# Side-chain swaps in a minibinder against a halobacterial Lrp/AsnC–TrkA protein

The target was an Lrp/AsnC family transcription regulator / TrkA domain protein from Halobacteria: MPYRNTDHRLDEIDRRILYALMDDARNTSASTLAAEAGVSGATIRNRIHKLEDSGIIRGSTAQVDFELAGGKLTNLYLCDVPVTEREALAHEARAIPGVINVRTLMTGRRNLHVLAVGESTGDLRRVARLLTDIGIHIEDEDLLEEELFAPYGPFDPDDGGHAPEANDFISLTGDASVVEVPVQSDAPIASLTLEDASERGILDDETLVIAIERGDRELTPHGDTVIEPDDIVTVLSRAGGDADADALSAFRGPQTESSPG

The starting design was a 76-residue helical minibinder: SEEEDKMAIGLYELIRDRAADEEFIETVIDVLFELRFNPTFENIVKKLKEKLKDPKHKRIFKEIVYEVREFMRRNQ

Folding the sequences together gives this model.
Amino acid sequence: MPYRNTDHRLDEIDRRILYALMDDARNTSASTLAAEAGVSGATIRNRIHKLEDSGIIRGSTAQVDFELAGGKLTNLYLCDVPVTEREALAHEARAIPGVINVRTLMTGRRNLHVLAVGESTGDLRRVARLLTDIGIHIEDEDLLEEELFAPYGPFDPDDGGHAPEANDFISLTGDASVVEVPVQSDAPIASLTLEDASERGILDDETLVIAIERGDRELTPHGDTVIEPDDIVTVLSRAGGDADADALSAFRGPQTESSPG
Amino acid sequence: SEEEDKMAIGLYELIRDRAADEEFIETVIDVLFELRFNPTFENIVKKLKEKLKDPKHKRIFKEIVYEVREFMRRNQ
Repeated sequence: MPYRNTDHRLDEIDRRILYALMDDARNTSASTLAAEAGVSGATIRNRIHKLEDSGIIRGSTAQVDFELAGGKLTNLYLCDVPVTEREALAHEARAIPGVINVRTLMTGRRNLHVLAVGESTGDLRRVARLLTDIGIHIEDEDLLEEELFAPYGPFDPDDGGHAPEANDFISLTGDASVVEVPVQSDAPIASLTLEDASERGILDDETLVIAIERGDRELTPHGDTVIEPDDIVTVLSRAGGDADADALSAFRGPQTESSPG
Repeated sequence: SEEEDKMAIGLYELIRDRAADEEFIETVIDVLFELRFNPTFENIVKKLKEKLKDPKHKRIFKEIVYEVREFMRRNQ
């Protein structure tokens, strides 16, 4: 399989995706992440699919306050189960109506945690009875008061806790880097062939377009290939370890909109 | 062609994933800049076969090329 990904290490794009989805999955879109990361929406969608297929992303769920959603009670059951039966019993517990979370732990005691929602204390006793009926020993239980969620902060792109973005696709040694860049409609290279752009000095000798994404198509660039607005180009640069802002100016509109800072 | 484009893209993704060392990657970069306006899969393969000297690099590259071609055949 020529595209086999056997390396489970996360790159910067993967970390951005995971952080954003943990922070607010409902309001995270491929287009928003693509704009922030300087890559195509197709790139983001493909990465999310790879993270899902590998099992790194196990799913997405809503976080519900069941007290506000009808005055319901949430109870945590701390259970002891035989290690040899733990996985099977966890699956059976998950199927009990009202159970919303099951955790298996590596310890010998209290090695199965069950979180369940009930209409009343009587309903929670029904859950306890069903757990006991399938062979789960409940050692302790308590009502859940509050649950607080947070994204994994070390993946936060705004904390500066990771390598420079956008050049992780091919992390090349020395001064070389690769980045995906959308071609803006007013970019100097728009509607030119790559050979013309090179002859005009729009692409310097240390910058090379190595791939083009146009809609659903992937193209290998040639001298007579015309670059069009909205193309996503993969750019190889030898200019340095930093993103080469001058080399990327070929694909962007005027860069002076960021003054007067 | 679309097939040639997919093969070339697949080639550098596998090189990234299996990069043996800095010398291998530098050789790949040199070839890409040399082929600048005609970086077809077949041109990249031909040029890298000529430039790679370390037997370890030659073996890894040969495996990568085989995998790209096999992937394309299975998906045609």

In the starting model, binder helix 1 lay against target I210, A211 and E218 to T220. Helix 2 covered target L208, L236 and R238, and the following loop reached target L194, E195 and G223. All structures and binding effects here were computed, not measured. Each variant was compared with the reference, the best design up to that point.

## 1. M7→Q, F33→Y, R36→Y, F71→I

Binder F33 in helix 2 and R36 in the loop shared target L208, and R36 also hydrogen-bonded to target backbone. M7 and F71 had no steady contacts. There was reason to expect much weaker binding from these swaps, which were dropped.

The variant could not be placed reliably on the target. Disruption around target L208 was plausible, but no swap was tested alone.

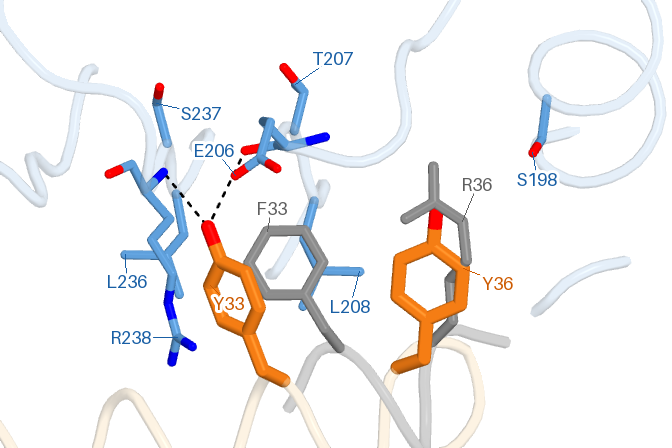
F33→Y and R36→Y near target L208, L236 and R238, with old side chains gray, new ones orange and target residues blue. In every panel, a dashed line is a polar contact in that particular model; the text follows the consensus of the predictions, so the two can differ.

## 2. D5→E, E13→P, R16→E, F37→Y

Binder D5 hydrogen-bonded to target T220, R16 touched I170, and F37 rested against L194, E195, S198 and G223. E13 had no steady partner. According to the model, the swaps decreased binding, so the reference stood.

Y37 kept much the same seat, but E5 lost the T220 bonds and E16 left I170. Proline, lacking a backbone hydrogen-bond donor, may also have distorted helix 1.

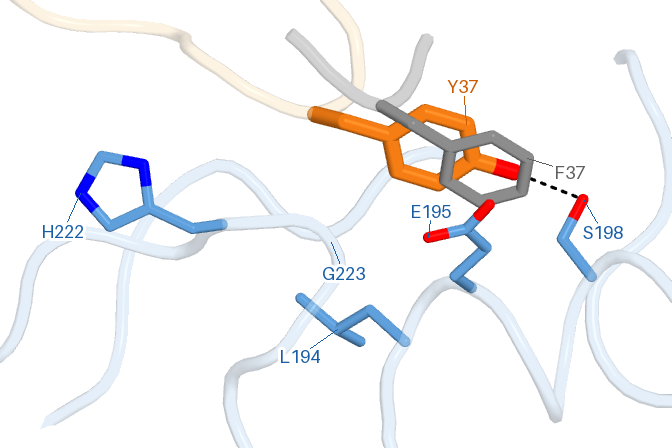
F37→Y beside target L194, E195, S198 and G223.

## 3. R16→Y

Binder R16, at the end of helix 1, lay against target I170. The variant was predicted to gain affinity and became the reference.

The pose shifted and Y16 met target P2 and L172, although binder R36 lost its bond to T207. An aromatic ring probably suited these nonpolar neighbors better than a flexible, charged chain.

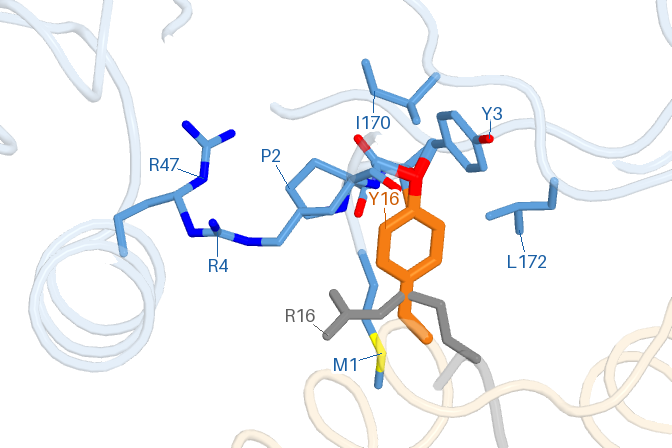
R16→Y near target P2, I170 and L172.

## 4. Y12→R

Binder Y12 in helix 1 leaned on target I210 and hydrogen-bonded to its backbone. The predicted interface was worse than that of the reference, and tyrosine stayed.

R12 still touched I210 but lacked the hydrogen bond. Arginine apparently could not replace the ring and its hydroxyl in this pose.

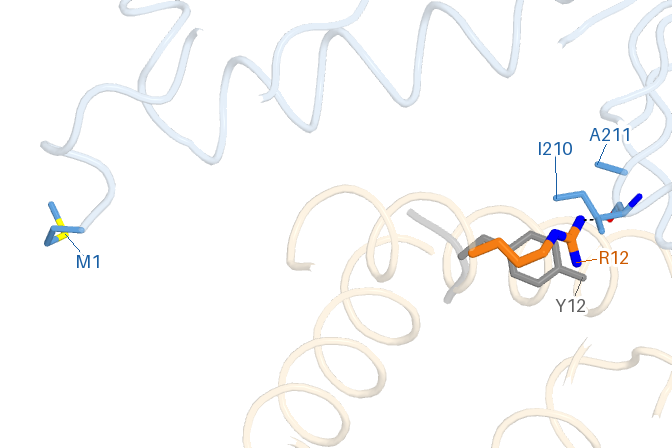
Y12→R beside target I210 and A211.

## 5. D5→E, Y12→F, Y16→V, I29→Y

Binder D5 and Y12 bonded to target T220 and I210, respectively. Y16 touched target P2 and L172, and I29 in helix 2 touched L172 and L236. All told, the variant was predicted to bind more weakly and was set aside.

Y29 bonded to the target backbone from D205 to T207, but E5 and F12 made no hydrogen bonds, V16 moved to target V178, and binder L32 left L236. The losses seemingly outweighed the gains.

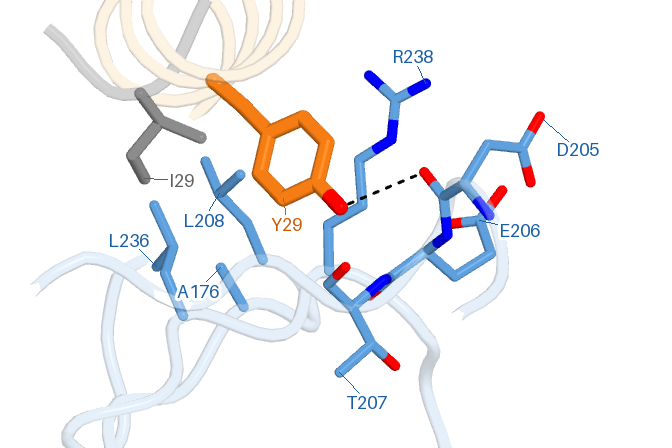
I29→Y near target D205, E206, T207 and L236.

## 6. E13→L, I29→Y

Binder E13 only grazed target N46, while I29 sat against L172 and L236. There was reason to expect far weaker binding, and neither swap was kept.

Y29 found the same backbone partners, now in a different pose, and L13 brushed target I170. Both Y29 variants fared poorly, suggesting too much bulk here, though neither isolated the swap.

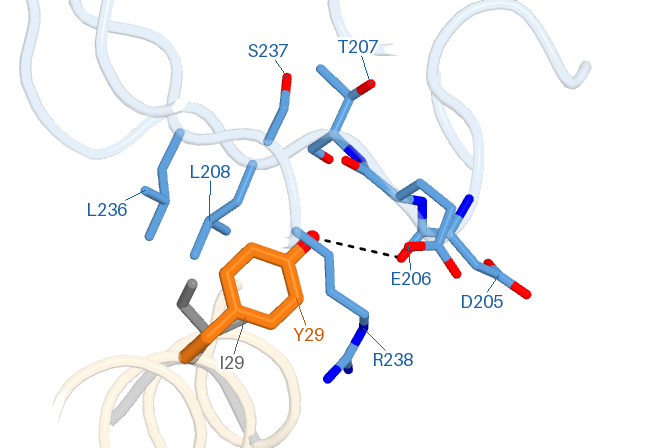
I29→Y near target T207, L208 and L236, with the old binder laid onto the new pose.

## 7. L11→K

Binder L11 in helix 1 had no steady target contact. According to the model, lysine sharply decreased binding, so leucine stayed.

K11 found no partner either, yet the pose shifted and binder D5 and Y12 lost their bonds to target backbone. The charge may have unsettled how helix 1 sat.

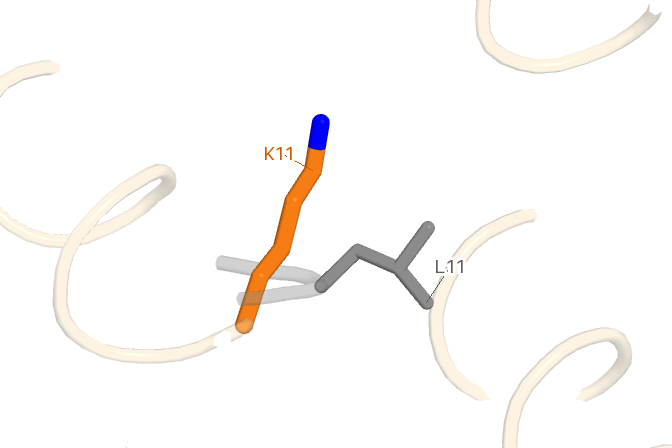
L11→K, with no target residue close enough to draw.

## 8. D5→N, L11→M, Y12→F, E22→R

Binder D5 and Y12 held target T220 and I210, E22 touched T173, and L11 had no regular partner. The variant was predicted to lose considerable affinity and was discarded.

N5 bonded to target H222 instead of T220, R22 bonded to the T173 backbone, and neither M11 nor F12 held a contact. A loosened helix 1 was again a possible cause.

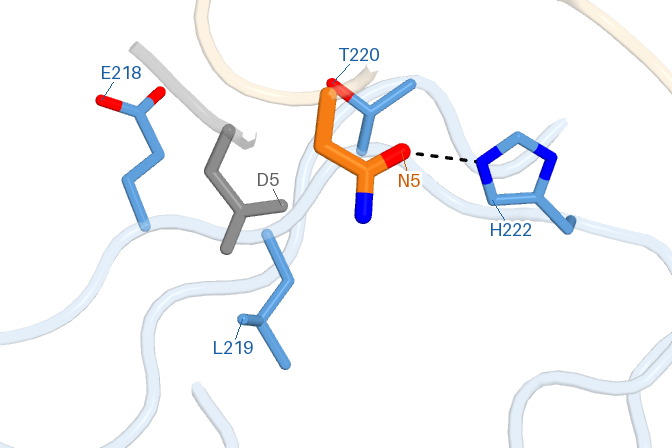
D5→N near target T220 and H222.

## 9. A8→G, Y12→H

Binder A8 skimmed target T220, and Y12 bonded to I210. The modelled interface was worse than that of the reference, which was retained.

G8 had no steady contact, H12 only brushed target T43, and binder D5 lost its T220 bonds. Glycine's flexibility, histidine's shorter reach or both could have been responsible.

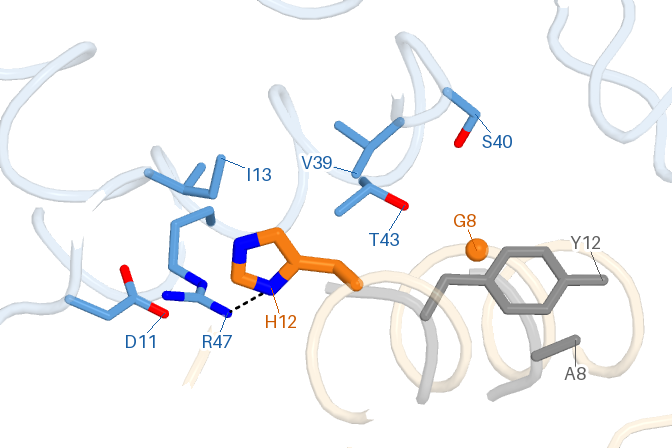
Y12→H and A8→G near target T43 and R47, with the old binder laid onto the new pose.

## 10. F37→Q

Binder F37 nestled against target L194, E195 and G223, with a backbone-to-backbone bond to G223. All told, the variant was expected to bind far more weakly, and phenylalanine stayed.

No dependable pose emerged. The ring probably anchored the loop through nonpolar packing that glutamine could not supply.

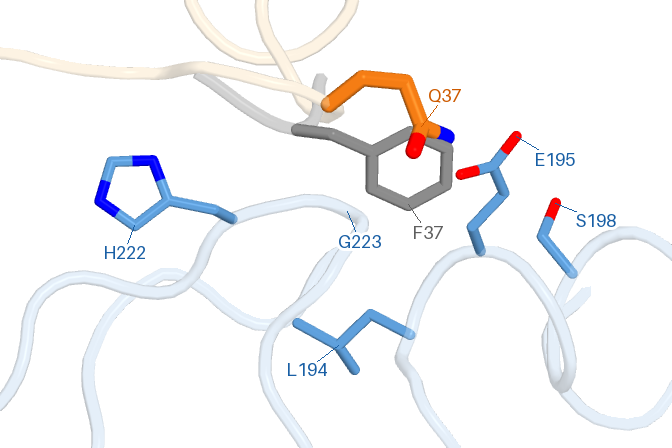
F37→Q beside target L194, E195 and G223.

## 11. E26→R

Binder E26 in helix 2 touched target T173. There was reason to expect binding neither appreciably stronger nor weaker, and the reference was unchanged.

R26 only skimmed T173, while binder A8, I9 and I25 picked up contacts. The sign of the charge seemed to matter little beside this neutral threonine.

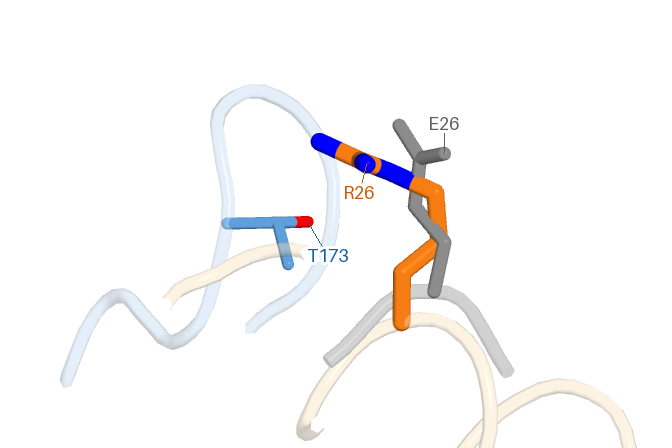
E26→R beside target T173.

## 12. E22→T, L32→V

In helix 2, binder E22 touched target T173 and L32 touched L236. According to the model, the swaps greatly decreased binding, and both were dropped.

Both new residues kept those partners, so local contacts did not explain the result. Farther away, binder Y12 left target I210 and D5 lost a T220 bond. The β-branched side chains, less favorable in helices, may have acted indirectly.

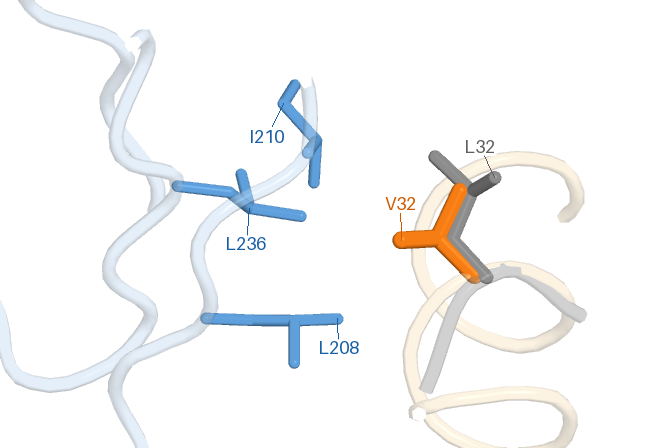
L32→V near target L208, I210 and L236.

## 13. E4→D, P39→I

Binder E4 in helix 1 had no steady contact, and P39 in the loop touched target P221. The variant was predicted to gain affinity, and both swaps entered the reference.

I39 lay against target I210, and its backbone bonded to T220, while D4 had no steady partner. Replacing proline frees a backbone NH and here added nonpolar reach, a plausible benefit that was not separated from E4→D.

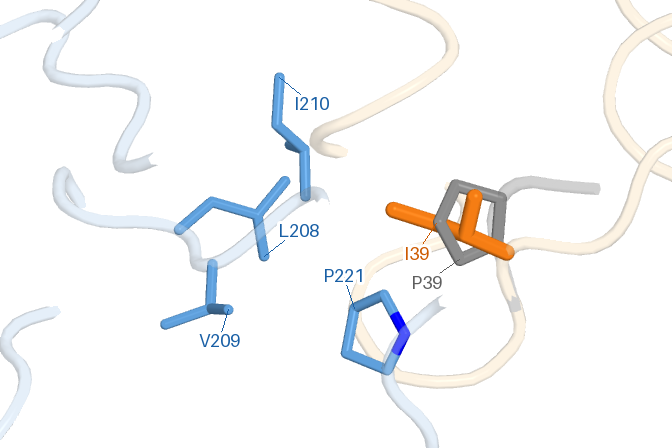
P39→I near target L208, I210 and P221.

## 14. D5→E, Y12→R, I29→V, I39→L

Binder D5 and I39 bonded to target T220, Y12 and I39 touched I210, and I29 met L172, L236 and R238. The predicted interface was about equal to that of the reference, and the swaps were not adopted.

E5 and R12 lost the old contacts, V29 met target A176 and L236, and L39 kept I210. In the shifted pose, binder D4 took over the T220 bonds, perhaps offsetting the losses.

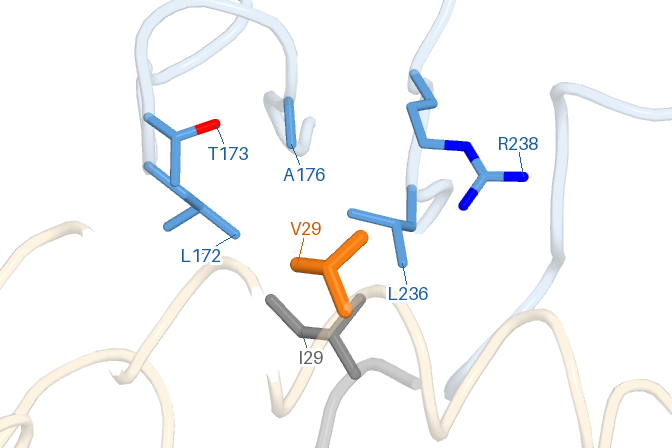
I29→V near target L172, A176 and L236.

## 15. M7→N, A19→R, I29→V, F71→Y

Binder M7 (helix 1), A19 (loop) and F71 (helix 4) lacked steady contacts, while I29 touched target L172, L236 and R238. All told, the variant was predicted to bind more strongly and became the reference.

N7 bonded to target T220, R19 grazed N5, V29 met A176 and L236, and Y71 reached H49. As the pose shifted, binder D4 gained a T220 bond, D5 lost one, and L11 reached target I210. The gain may have come from this broader rearrangement, and no single swap could be credited.

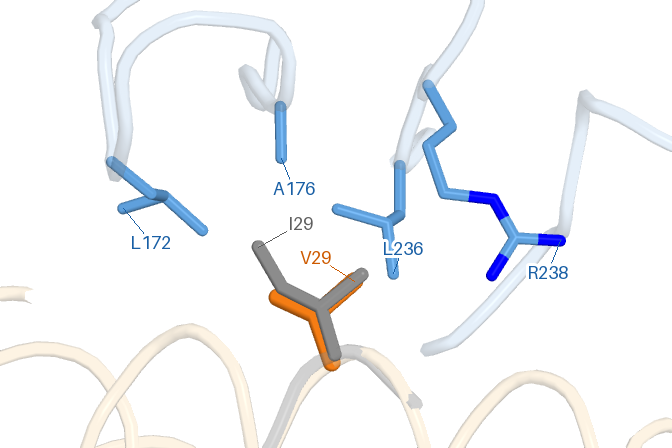
I29→V near target A176 and L236, with the old binder laid onto the new pose.

## The final design and what the predictions favored

The best design carried E4→D, M7→N, R16→Y, A19→R, I29→V, P39→I and F71→Y: SEEDDKNAIGLYELIYDRRADEEFIETVVDVLFELRFNITFENIVKKLKEKLKDPKHKRIFKEIVYEVREYMRRNQ

It was predicted to bind far better than the start, with a confidently modelled interface.

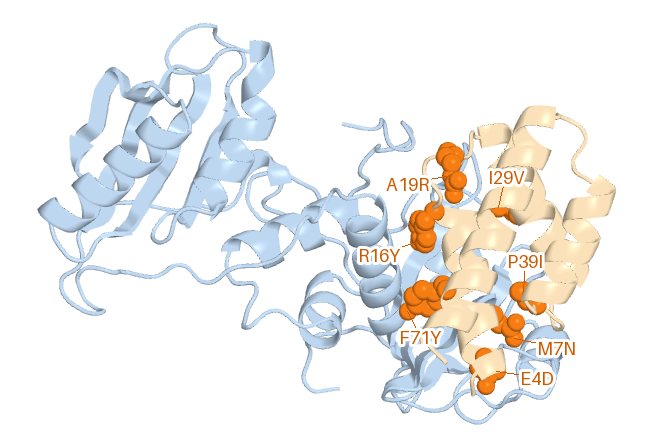
The final complex, with the target pale blue, the binder pale orange and changed side chains as orange spheres.

The predictions favored a nonpolar center, with binder V29, L32, F33, I39 and L11 covering target L236, L208 and I210. Beside it, binder F37 supplied an aromatic anchor against target L194 and G223, and R36 bonded to target backbone. Salt bridges joined binder E13 and D17 to target K50, and binder D30 to target R238, though their value was not tested separately.

On helix 1, the predictions favored short polar side chains bonding to target T220, first D5 and finally D4 and N7. Tyrosine outperformed arginine in single swaps at binder positions 12 and 16. Its partners depended on the pose, however: Y12 ended against target T43, N46 and R47, and Y16 outside the main contacts.

The clearest things to avoid were glutamine at binder position 37 and lysine at 11, the latter costly even without a target contact. Tyrosine at 29, helix-weakening swaps and changing F33 and R36 together were also disfavored, but only on evidence from combined swaps.